The target is a phage head-tail adapter protein from Loktanella sp. 3ANDIMAR09, and the site chosen on it sets a mixed chemical problem. Greasy and aromatic surface from Tyr9, Pro10, Leu11, Pro16 and Phe86 lies among the basic side chains of Lys22, Lys75 and Arg77, with an acidic Glu88 close by. Much of the rest is loop, where the backbone itself can be hydrogen bonded. A binder here has to cover the greasy patches, answer the positive charge and satisfy exposed polar groups, all at once. The structures and binding effects below come from computation; nothing has been measured in the laboratory.

Target sequence: MLSEEIAFYPLTGNTPDAARQKTTLRAVVRIGTGDNSSVTGGTSRGWGTRLSAGKGQAHVRRSGQVIPDFRKHDKVRLVDRVGQPFFEILTVHDGPSERIVLELGAT

The starting design is a 65-residue minibinder of three helices. Its helix 1 makes most of the contacts, helix 2 adds a smaller set around the target's Phe86, and helix 3 has no steady contact with the target.

Starting design: SPLEKEIRALLLYLLEDFKEAGKTLEEAFEGFWEFLQTNYPHLSRARREEIFRANEEAIRRAMSQ

The two are predicted to dock like this:
Amino acid sequence: MLSEEIAFYPLTGNTPDAARQKTTLRAVVRIGTGDNSSVTGGTSRGWGTRLSAGKGQAHVRRSGQVIPDFRKHDKVRLVDRVGQPFFEILTVHDGPSERIVLELGAT
Amino acid sequence: SPLEKEIRALLLYLLEDFKEAGKTLEEAFEGFWEFLQTNYPHLSRARREEIFRANEEAIRRAMSQ
């Protein structure tokens, strides 16, 4: 899957977070289409293979870019997609792997 | 309201990006309207218009700098 540019907007208490800077970065992003009628045999570990409407995942590779401090409730904007839609970070999976996974929800 | 605070916060970030991209005031208004339509389609048009009007002056001020 191809990576794309996303804009990252840090928030605190529904306001811009003055302690962190907006930035752009590369991520592989999947957004749910809302068609869940075909999802009956997905695996329990297929977190990014079937997504509900308004849900998504962004996979961010650590190497080759500066990784901002992602937090729950921060926003991302898919700047290369039609409408440049915003999504909220619902969960940050920042383990030992080479990729950080952001679970995304619709605004 | 929490919704209006969220919209304002995102608008402030968008206005920074619009200025960095060299957008005109008219383009910023169009961009904010598109933002509301894309990200808040569940709001009525009347409600989106109300929110748009509430932020017009902030947009004018930001883009005049």

### Step 1: Tyr13Gly and Glu20Gln

This pair of helix 1 mutations is predicted to be very harmful, and the starting design remains the running best. In that design, the binder's Tyr13 packs against the target's Tyr9, Pro10, Leu11, Pro16 and Lys22 and hydrogen bonds to the backbone of Pro10, while the binder's Glu20 forms a salt bridge with Lys22. The variant has no reliable modelled placement, so its new contacts can't be read. Glycine has no side chain to replace the tyrosine, a likely part of the loss, but the two mutations aren't separated.

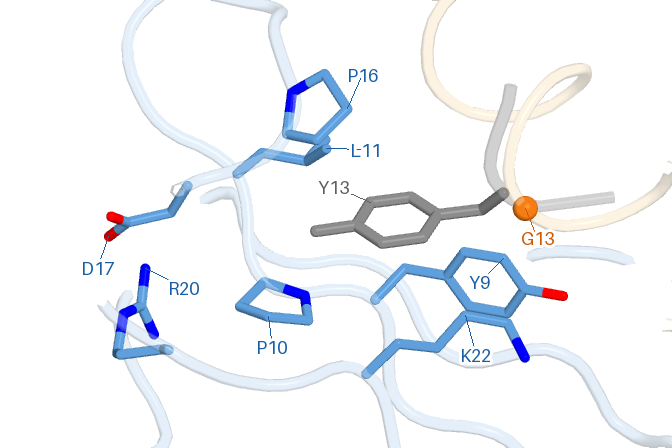
Close-up of Tyr13Gly, with the old side chain gray, the new one orange and target residues including Tyr9, Pro10, Pro16 and Lys22 blue. Dashes in these pictures mark polar contacts in a single prediction; some don't hold up in repeat predictions, and the text doesn't count them.

### Step 2: Glu49Lys

Reversing the charge at position 49, on helix 3, is predicted to be harmless, with no real change; the running best stands. Neither the binder's original glutamate nor its lysine replacement has a steady contact with the target. That distance probably explains the indifference.

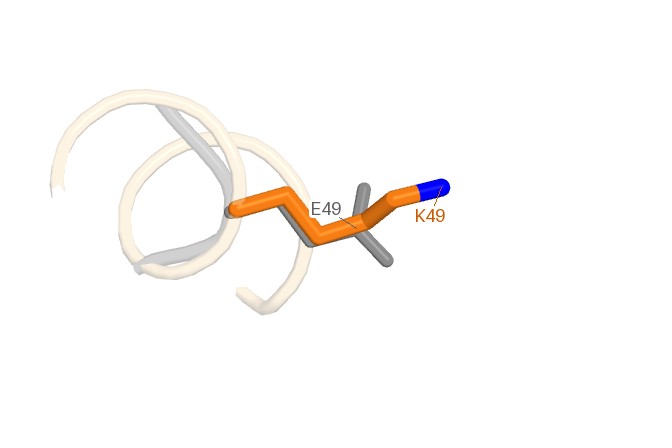
Close-up of Glu49Lys, with no target residue close enough to be drawn.

### Step 3: Glu6Lys, Glu16Gln and Glu34His

The calculation strongly disfavors this triple mutant, and the running best is kept. On helix 1, the binder's Glu6 packs on the target's Lys75 and pairs with its charge, despite lying near the like-charged Glu88. Lys6 loses Lys75 and only grazes Asn14 and Glu88. Gln16 still packs on Lys22, and position 34, on helix 2, still lightly touches Gly83. Elsewhere, the binder's Leu14 and Asp17 lose their contacts with Arg77, and Ala9 exchanges Pro16 for Asn14. Placing a lysine near the target's Lys75 probably contributes, though the mutations were made together.

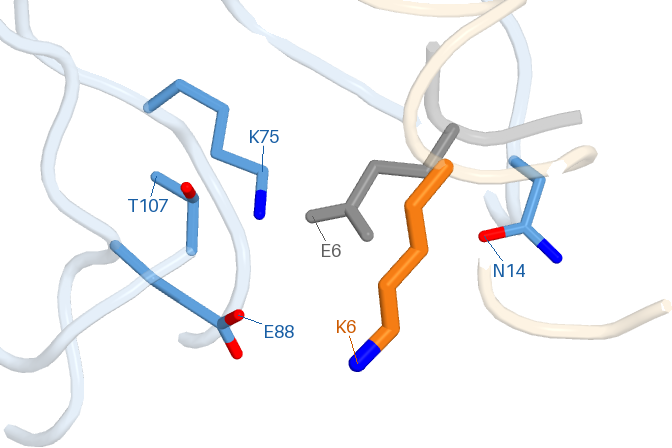
Close-up of Glu6Lys, with the target's Asn14, Lys75, Glu88 and Thr107.

### Step 4: Tyr13Phe

This single mutation on helix 1 carries a large predicted loss, leaving the running best unchanged. Phe13 keeps all the packing of the binder's tyrosine, against the target's Tyr9, Pro10, Leu11, Pro16 and Lys22. What disappears is the hydrogen bond to the backbone of Pro10. Since phenylalanine is tyrosine without the hydroxyl, the likely inference is that this site needs the polar group as well as the ring.

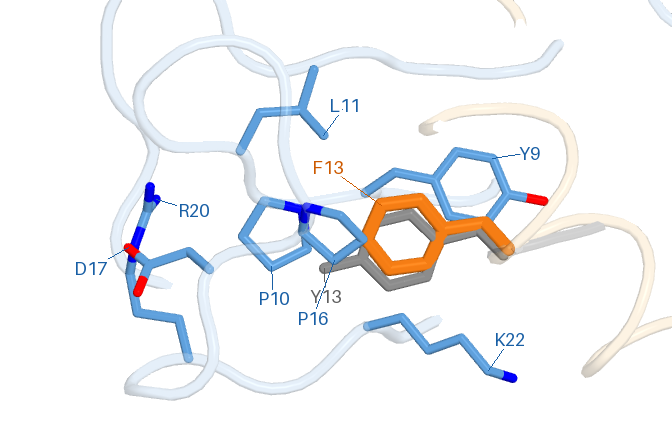
Close-up of Tyr13Phe, with target residues including Tyr9, Pro10, Leu11, Pro16 and Lys22.

### Step 5: Glu34Arg and Ala58Val

Together, these mutations on helices 2 and 3 are predicted to improve binding, and both are carried forward in a new running best. The contacts don't explain the gain. The binder's Glu34 had only a glancing contact with the target's Gly83, which Arg34 gives up, and position 58 has no steady contact before or after. Nor can the pair show which mutation matters.

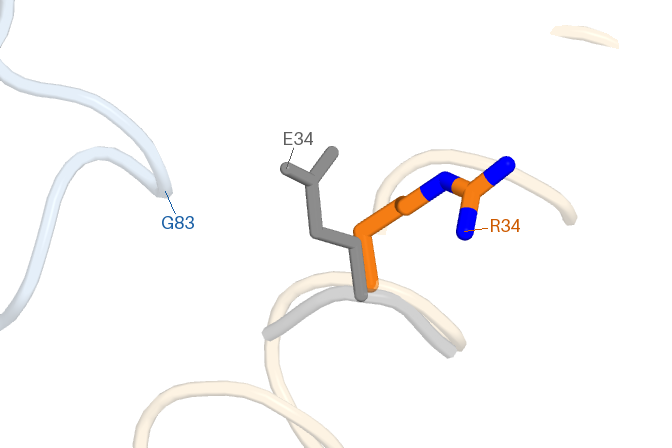
Close-up of Glu34Arg, with the target's Gly83.

### Step 6: Glu16Thr

On helix 1, this mutation is predicted to impair binding, a plain loss though not among the largest; the running best stays. The binder's Glu16 packs on the target's Lys22, whereas Thr16 only grazes it. Threonine is shorter and uncharged, so it probably offers the lysine a poorer partner.

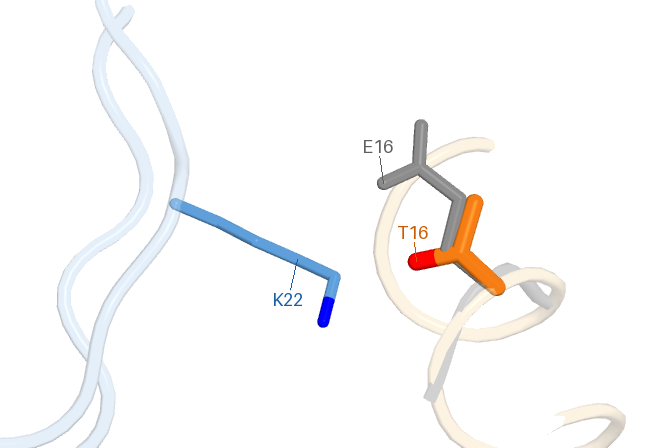
Close-up of Glu16Thr, with the target's Lys22.

### Step 7: Tyr13His and Leu14Val

A large predicted loss follows from these neighboring helix 1 mutations, and neither is retained. In the running best, the binder's Tyr13 hydrogen bonds to the backbone of the target's Pro10 and Asp17 and packs widely around them; the binder's Leu14 packs on the target's Arg77 and Phe86. The variant's modelled position is too uncertain to give new contacts. Histidine has a smaller, more polar ring than tyrosine and may cover the greasy surface less well, but the valine could share the blame.

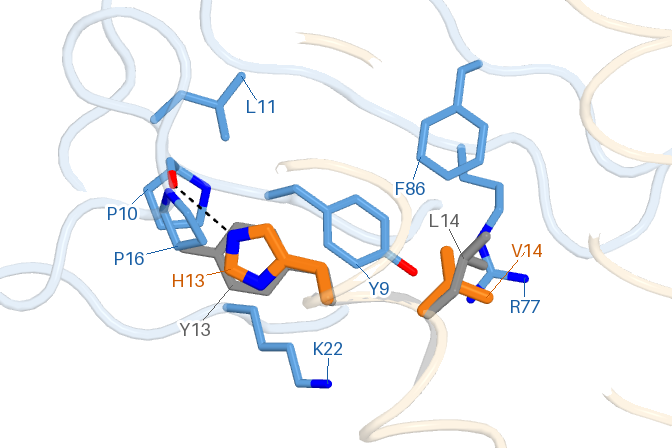
Close-up of Tyr13His and Leu14Val, with target residues including Tyr9, Pro10, Lys22, Arg77 and Phe86.

### Step 8: Glu6Pro and Leu10Tyr

The calculation strongly disfavors this helix 1 pair too, so the running best is unchanged. The binder's Glu6 supplies packing and a salt bridge to the target's Lys75, and its Leu10 packs on Lys75 and Phe86. No dependable arrangement emerges for the variant. Proline removes the negative charge facing Lys75, a plausible source of harm, while the effect of the larger Tyr10 can't be isolated.

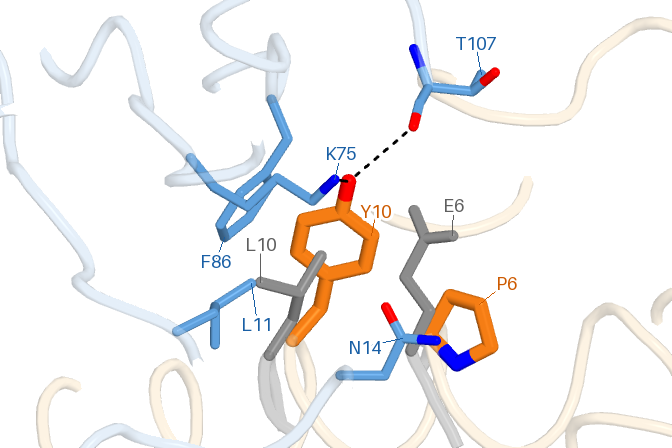
Close-up of Leu10Tyr and Glu6Pro, with target residues including Asn14, Lys75 and Phe86.

### Step 9: Ala9Ile, Leu10Pro and Asp17Glu

Three mutations on helix 1 are together predicted to be very harmful, and the running best holds. They replace the binder's Ala9, which packs on the target's Thr15 and Pro16; Leu10, which packs on Lys75 and Phe86; and Asp17, which hydrogen bonds to Tyr9 and forms salt bridges with Lys22 and Arg77. The model gives no trustworthy view of what follows. Proline tends to disrupt a helix, which makes Leu10Pro a suspect, but no single mutation can be held responsible.

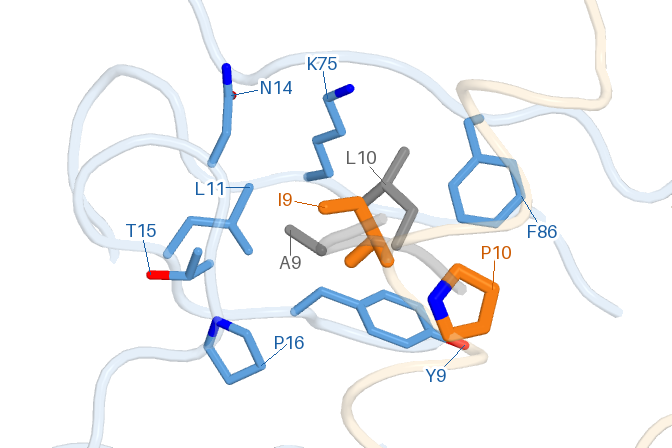
Close-up of Ala9Ile and Leu10Pro, with target residues including Thr15, Pro16, Lys75 and Phe86.

### Step 10: Glu50Arg

This charge reversal on helix 3 is predicted to be neutral, and the running best is retained. Like its neighbor at position 49, residue 50 of the binder has no steady target contact with either side chain, so the charge change probably has little to act on.

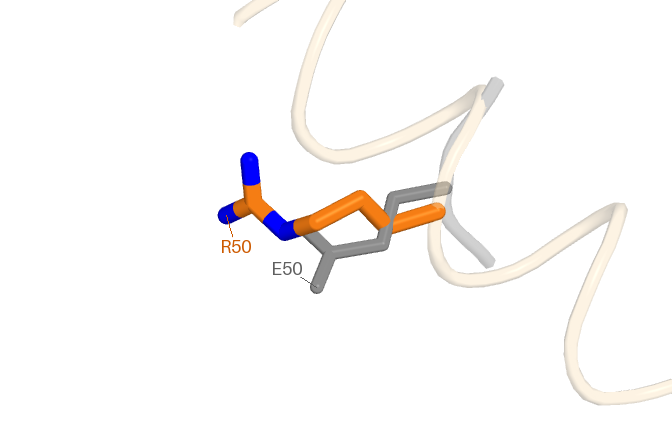
Close-up of Glu50Arg, with no target residue close enough to be drawn.

### Step 11: Pro2Ala, Lys5Gln and Arg45Glu

This set is favored by the calculation, a clear predicted gain, and all three mutations enter the new running best. Their contacts leave the reason open. On helix 1, position 2 lightly touches the target's Asn14 before and after, while Gln5 keeps only the Asn14 part of Lys5's light contact with Gly13, Asn14 and Thr15. Position 45, on helix 3, has no steady contact either way. The gain belongs to the set, not to any one member.

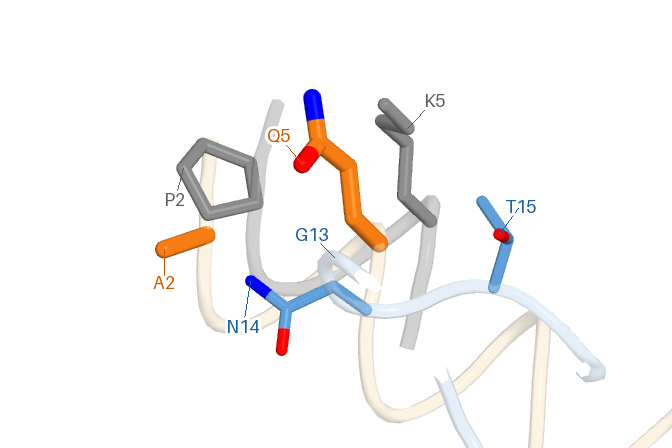
Close-up of Lys5Gln and Pro2Ala, with the target's Gly13, Asn14 and Thr15.

### Step 12: Ala9Gly and Phe35Met

The pair is predicted to make no real difference, so the running best stays in place. On helix 1, the binder's Ala9 packs on the target's Thr15 and Pro16, but Gly9 merely brushes Asn14 and Pro16. On helix 2, Met35 still packs on Phe86 as Phe35 did, probably because it too is large and greasy. The binder's Asp17 also gains packing on Lys22. Any opposing effects within the pair remain hidden.

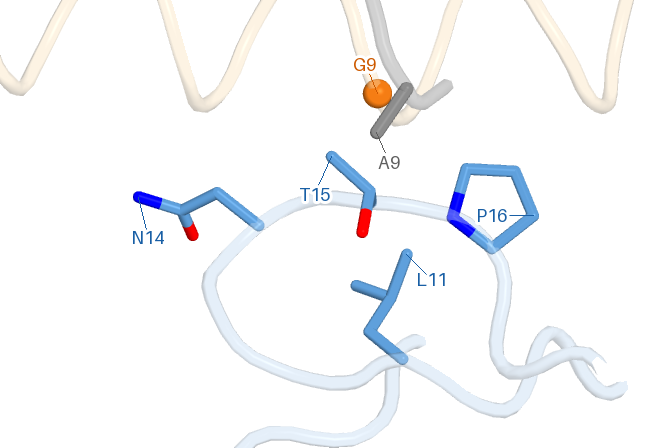
Close-up of Ala9Gly, with the target's Leu11, Asn14, Thr15 and Pro16.

### Step 13: Leu10Asn and Leu14Tyr

Changing both helix 1 leucines brings a large predicted loss, and the running best is kept. Leu10 of the binder packs on the target's Lys75 and Phe86, and Leu14 on Arg77 and Phe86. The variant can't be placed with confidence, so the fate of those contacts is unknown. Polar asparagine is probably a poor match for Phe86, though the bulkier Tyr14 may also contribute.

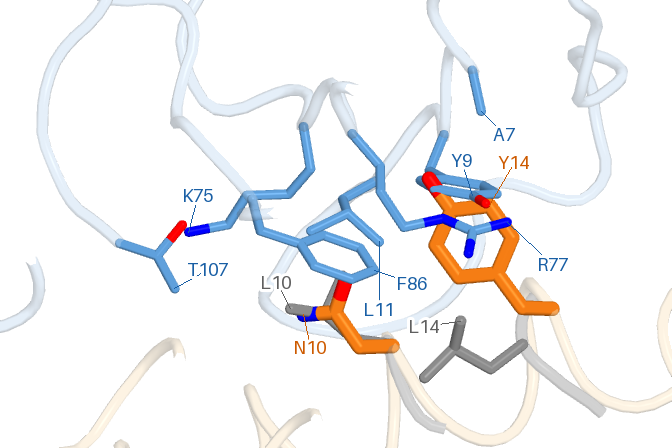
Close-up of Leu10Asn and Leu14Tyr laid onto the earlier design's pose, with target residues including Lys75, Arg77 and Phe86.

### Step 14: Phe18Trp

This single helix 1 mutation is predicted to be helpful, and Trp18 joins the running best. Neither the binder's phenylalanine nor its larger tryptophan replacement makes a steady contact with the target. The gain is therefore specific to this mutation, but the interface offers no explanation for it.

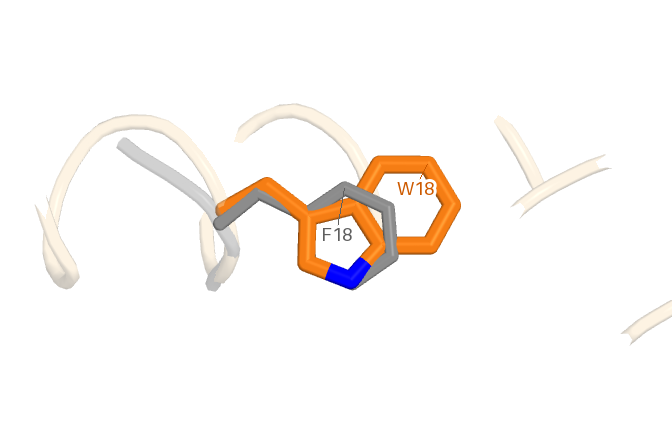
Close-up of Phe18Trp, with no target residue close enough to be drawn.

### Step 15: Gln5Glu, Thr38Val and Glu49Lys

As a group, these mutations are predicted to be harmless, without a gain to carry forward. Position 5, on helix 1, keeps its light touch on the target's Gly13 and Asn14. On helix 2, Val38 packs on Gly83 and Pro85 just as Thr38 does, plausibly because the two side chains are similar in size. Position 49, on helix 3, remains out of contact.

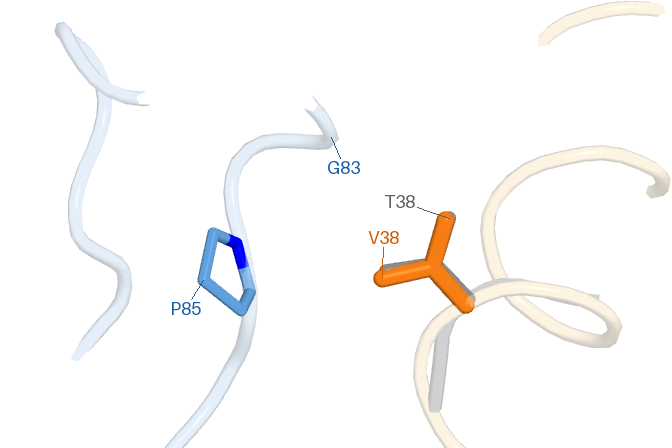
Close-up of Thr38Val, with the target's Gly83 and Pro85.

### Step 16: Leu14Gly

Removing this helix 1 side chain is predicted to impair binding severely, and the running best stands. The binder's Leu14 packs on the target's Arg77 and Phe86; Gly14 loses both and only skims Tyr9. With no other mutation present, the loss of greasy bulk at position 14 is the likely cause.

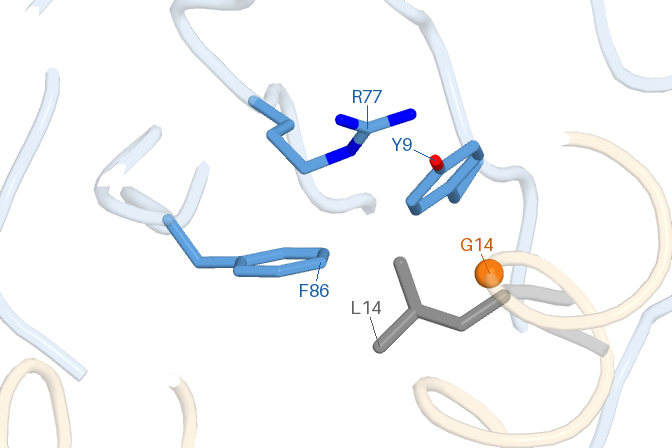
Close-up of Leu14Gly, with the target's Tyr9, Arg77 and Phe86.

### Step 17: Ala2Val

Here, near the start of helix 1, the calculation sees essentially no change, and Ala2 is kept. Both alanine and valine make only slight contact with the target's Asn14. A little extra greasy bulk probably finds nothing useful to cover.

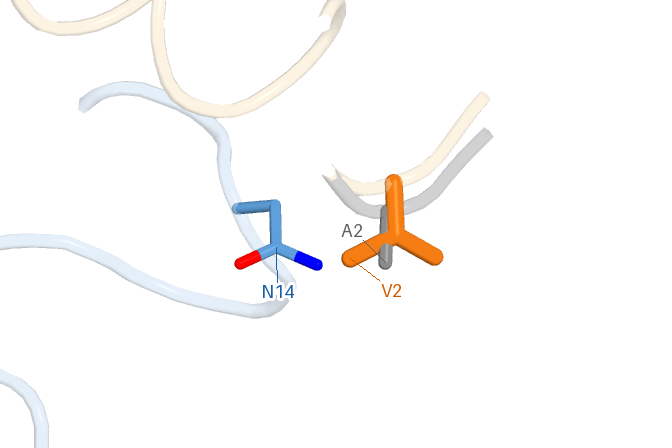
Close-up of Ala2Val, with the target's Asn14.

### Step 18: Glu16Pro and Asn39Ser

The last pair is predicted to be very harmful, and neither mutation is adopted. On helix 1, Pro16 only grazes the target's Lys22, where Glu16 packs on it. On helix 2, Ser39 retains both the packing on Phe86 and the hydrogen bond to its backbone. The binder's Leu14 loses Arg77, and its Asp17 loses Tyr9 and Arg77. New hydrogen bonds, from the backbone of the binder's Tyr13 to Lys22 and from its Thr38 to the backbone of Gly83, don't rescue the prediction. Proline's usual disruption of helices may explain the damage, but the pair leaves this unproven.

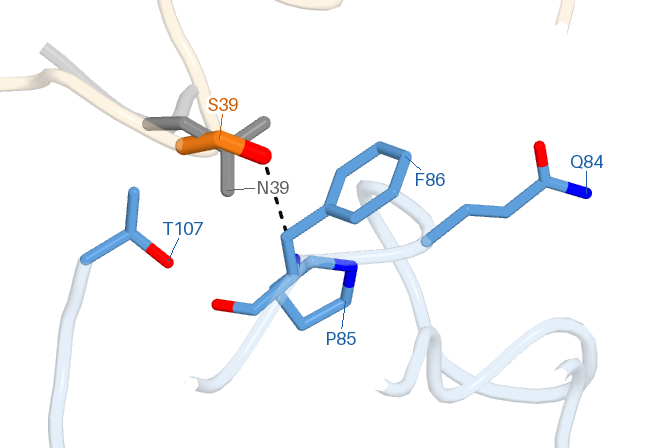
Close-up of Asn39Ser, with the target's Gln84, Pro85, Phe86 and Thr107.

### The final design

The overall best is the design from Step 14, predicted to be far better than the start. It carries Pro2Ala, Lys5Gln, Phe18Trp, Glu34Arg, Arg45Glu and Ala58Val, and keeps the main contacts of the original interface.

Final design: SALEQEIRALLLYLLEDWKEAGKTLEEAFEGFWRFLQTNYPHLSEARREEIFRANEEVIRRAMSQ

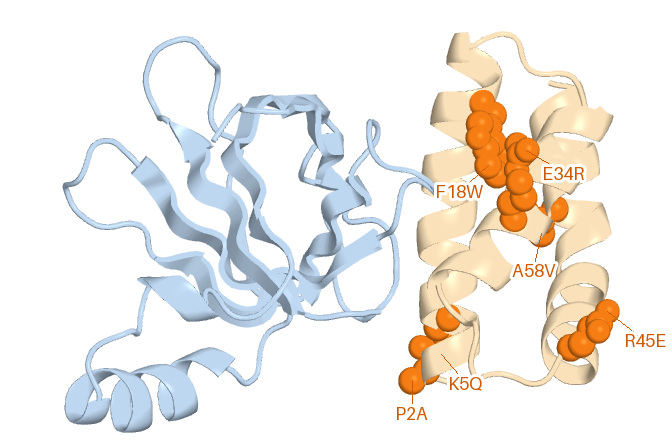
The whole final complex, with the target pale blue, the binder pale orange and the side chains that differ from the start shown as orange spheres.

### What this target wants from a binder

The predictions favor preserving the helix 1 face that carries most of the interface. Position 13 wants tyrosine: its ring covers the target's Tyr9, Pro10, Leu11 and Pro16, and the loss with phenylalanine points to a need for its hydroxyl. Position 14 wants greasy bulk against Arg77 and Phe86; glycine fails there alone in the calculation, while valine and tyrosine were tried only in harmful pairs. Leucine at position 10 also appears well suited to Lys75 and Phe86, though every replacement came with other mutations.

Acidic side chains suit the basic part of the site. Glu16 is better supported than threonine beside Lys22. Keeping Glu6 near Lys75, and Asp17 and Glu20 near Lys22, is sensible on charge grounds, but no mutation at those three positions was tested alone. Proline within helix 1 is best avoided, since every set that introduced it carried a large predicted loss.

Helix 2 looks more forgiving. Methionine at 35 and valine at 38 keep their packing in sets predicted to be neutral, and position 39 can hold its contacts as asparagine or serine, though serine's own effect is unresolved. Away from the interface, positions 49 and 50 tolerate charge reversal, while Phe18Trp shows that a predicted gain can arise without any new target contact. Such positions are worth exploring once the helix 1 contacts are secure.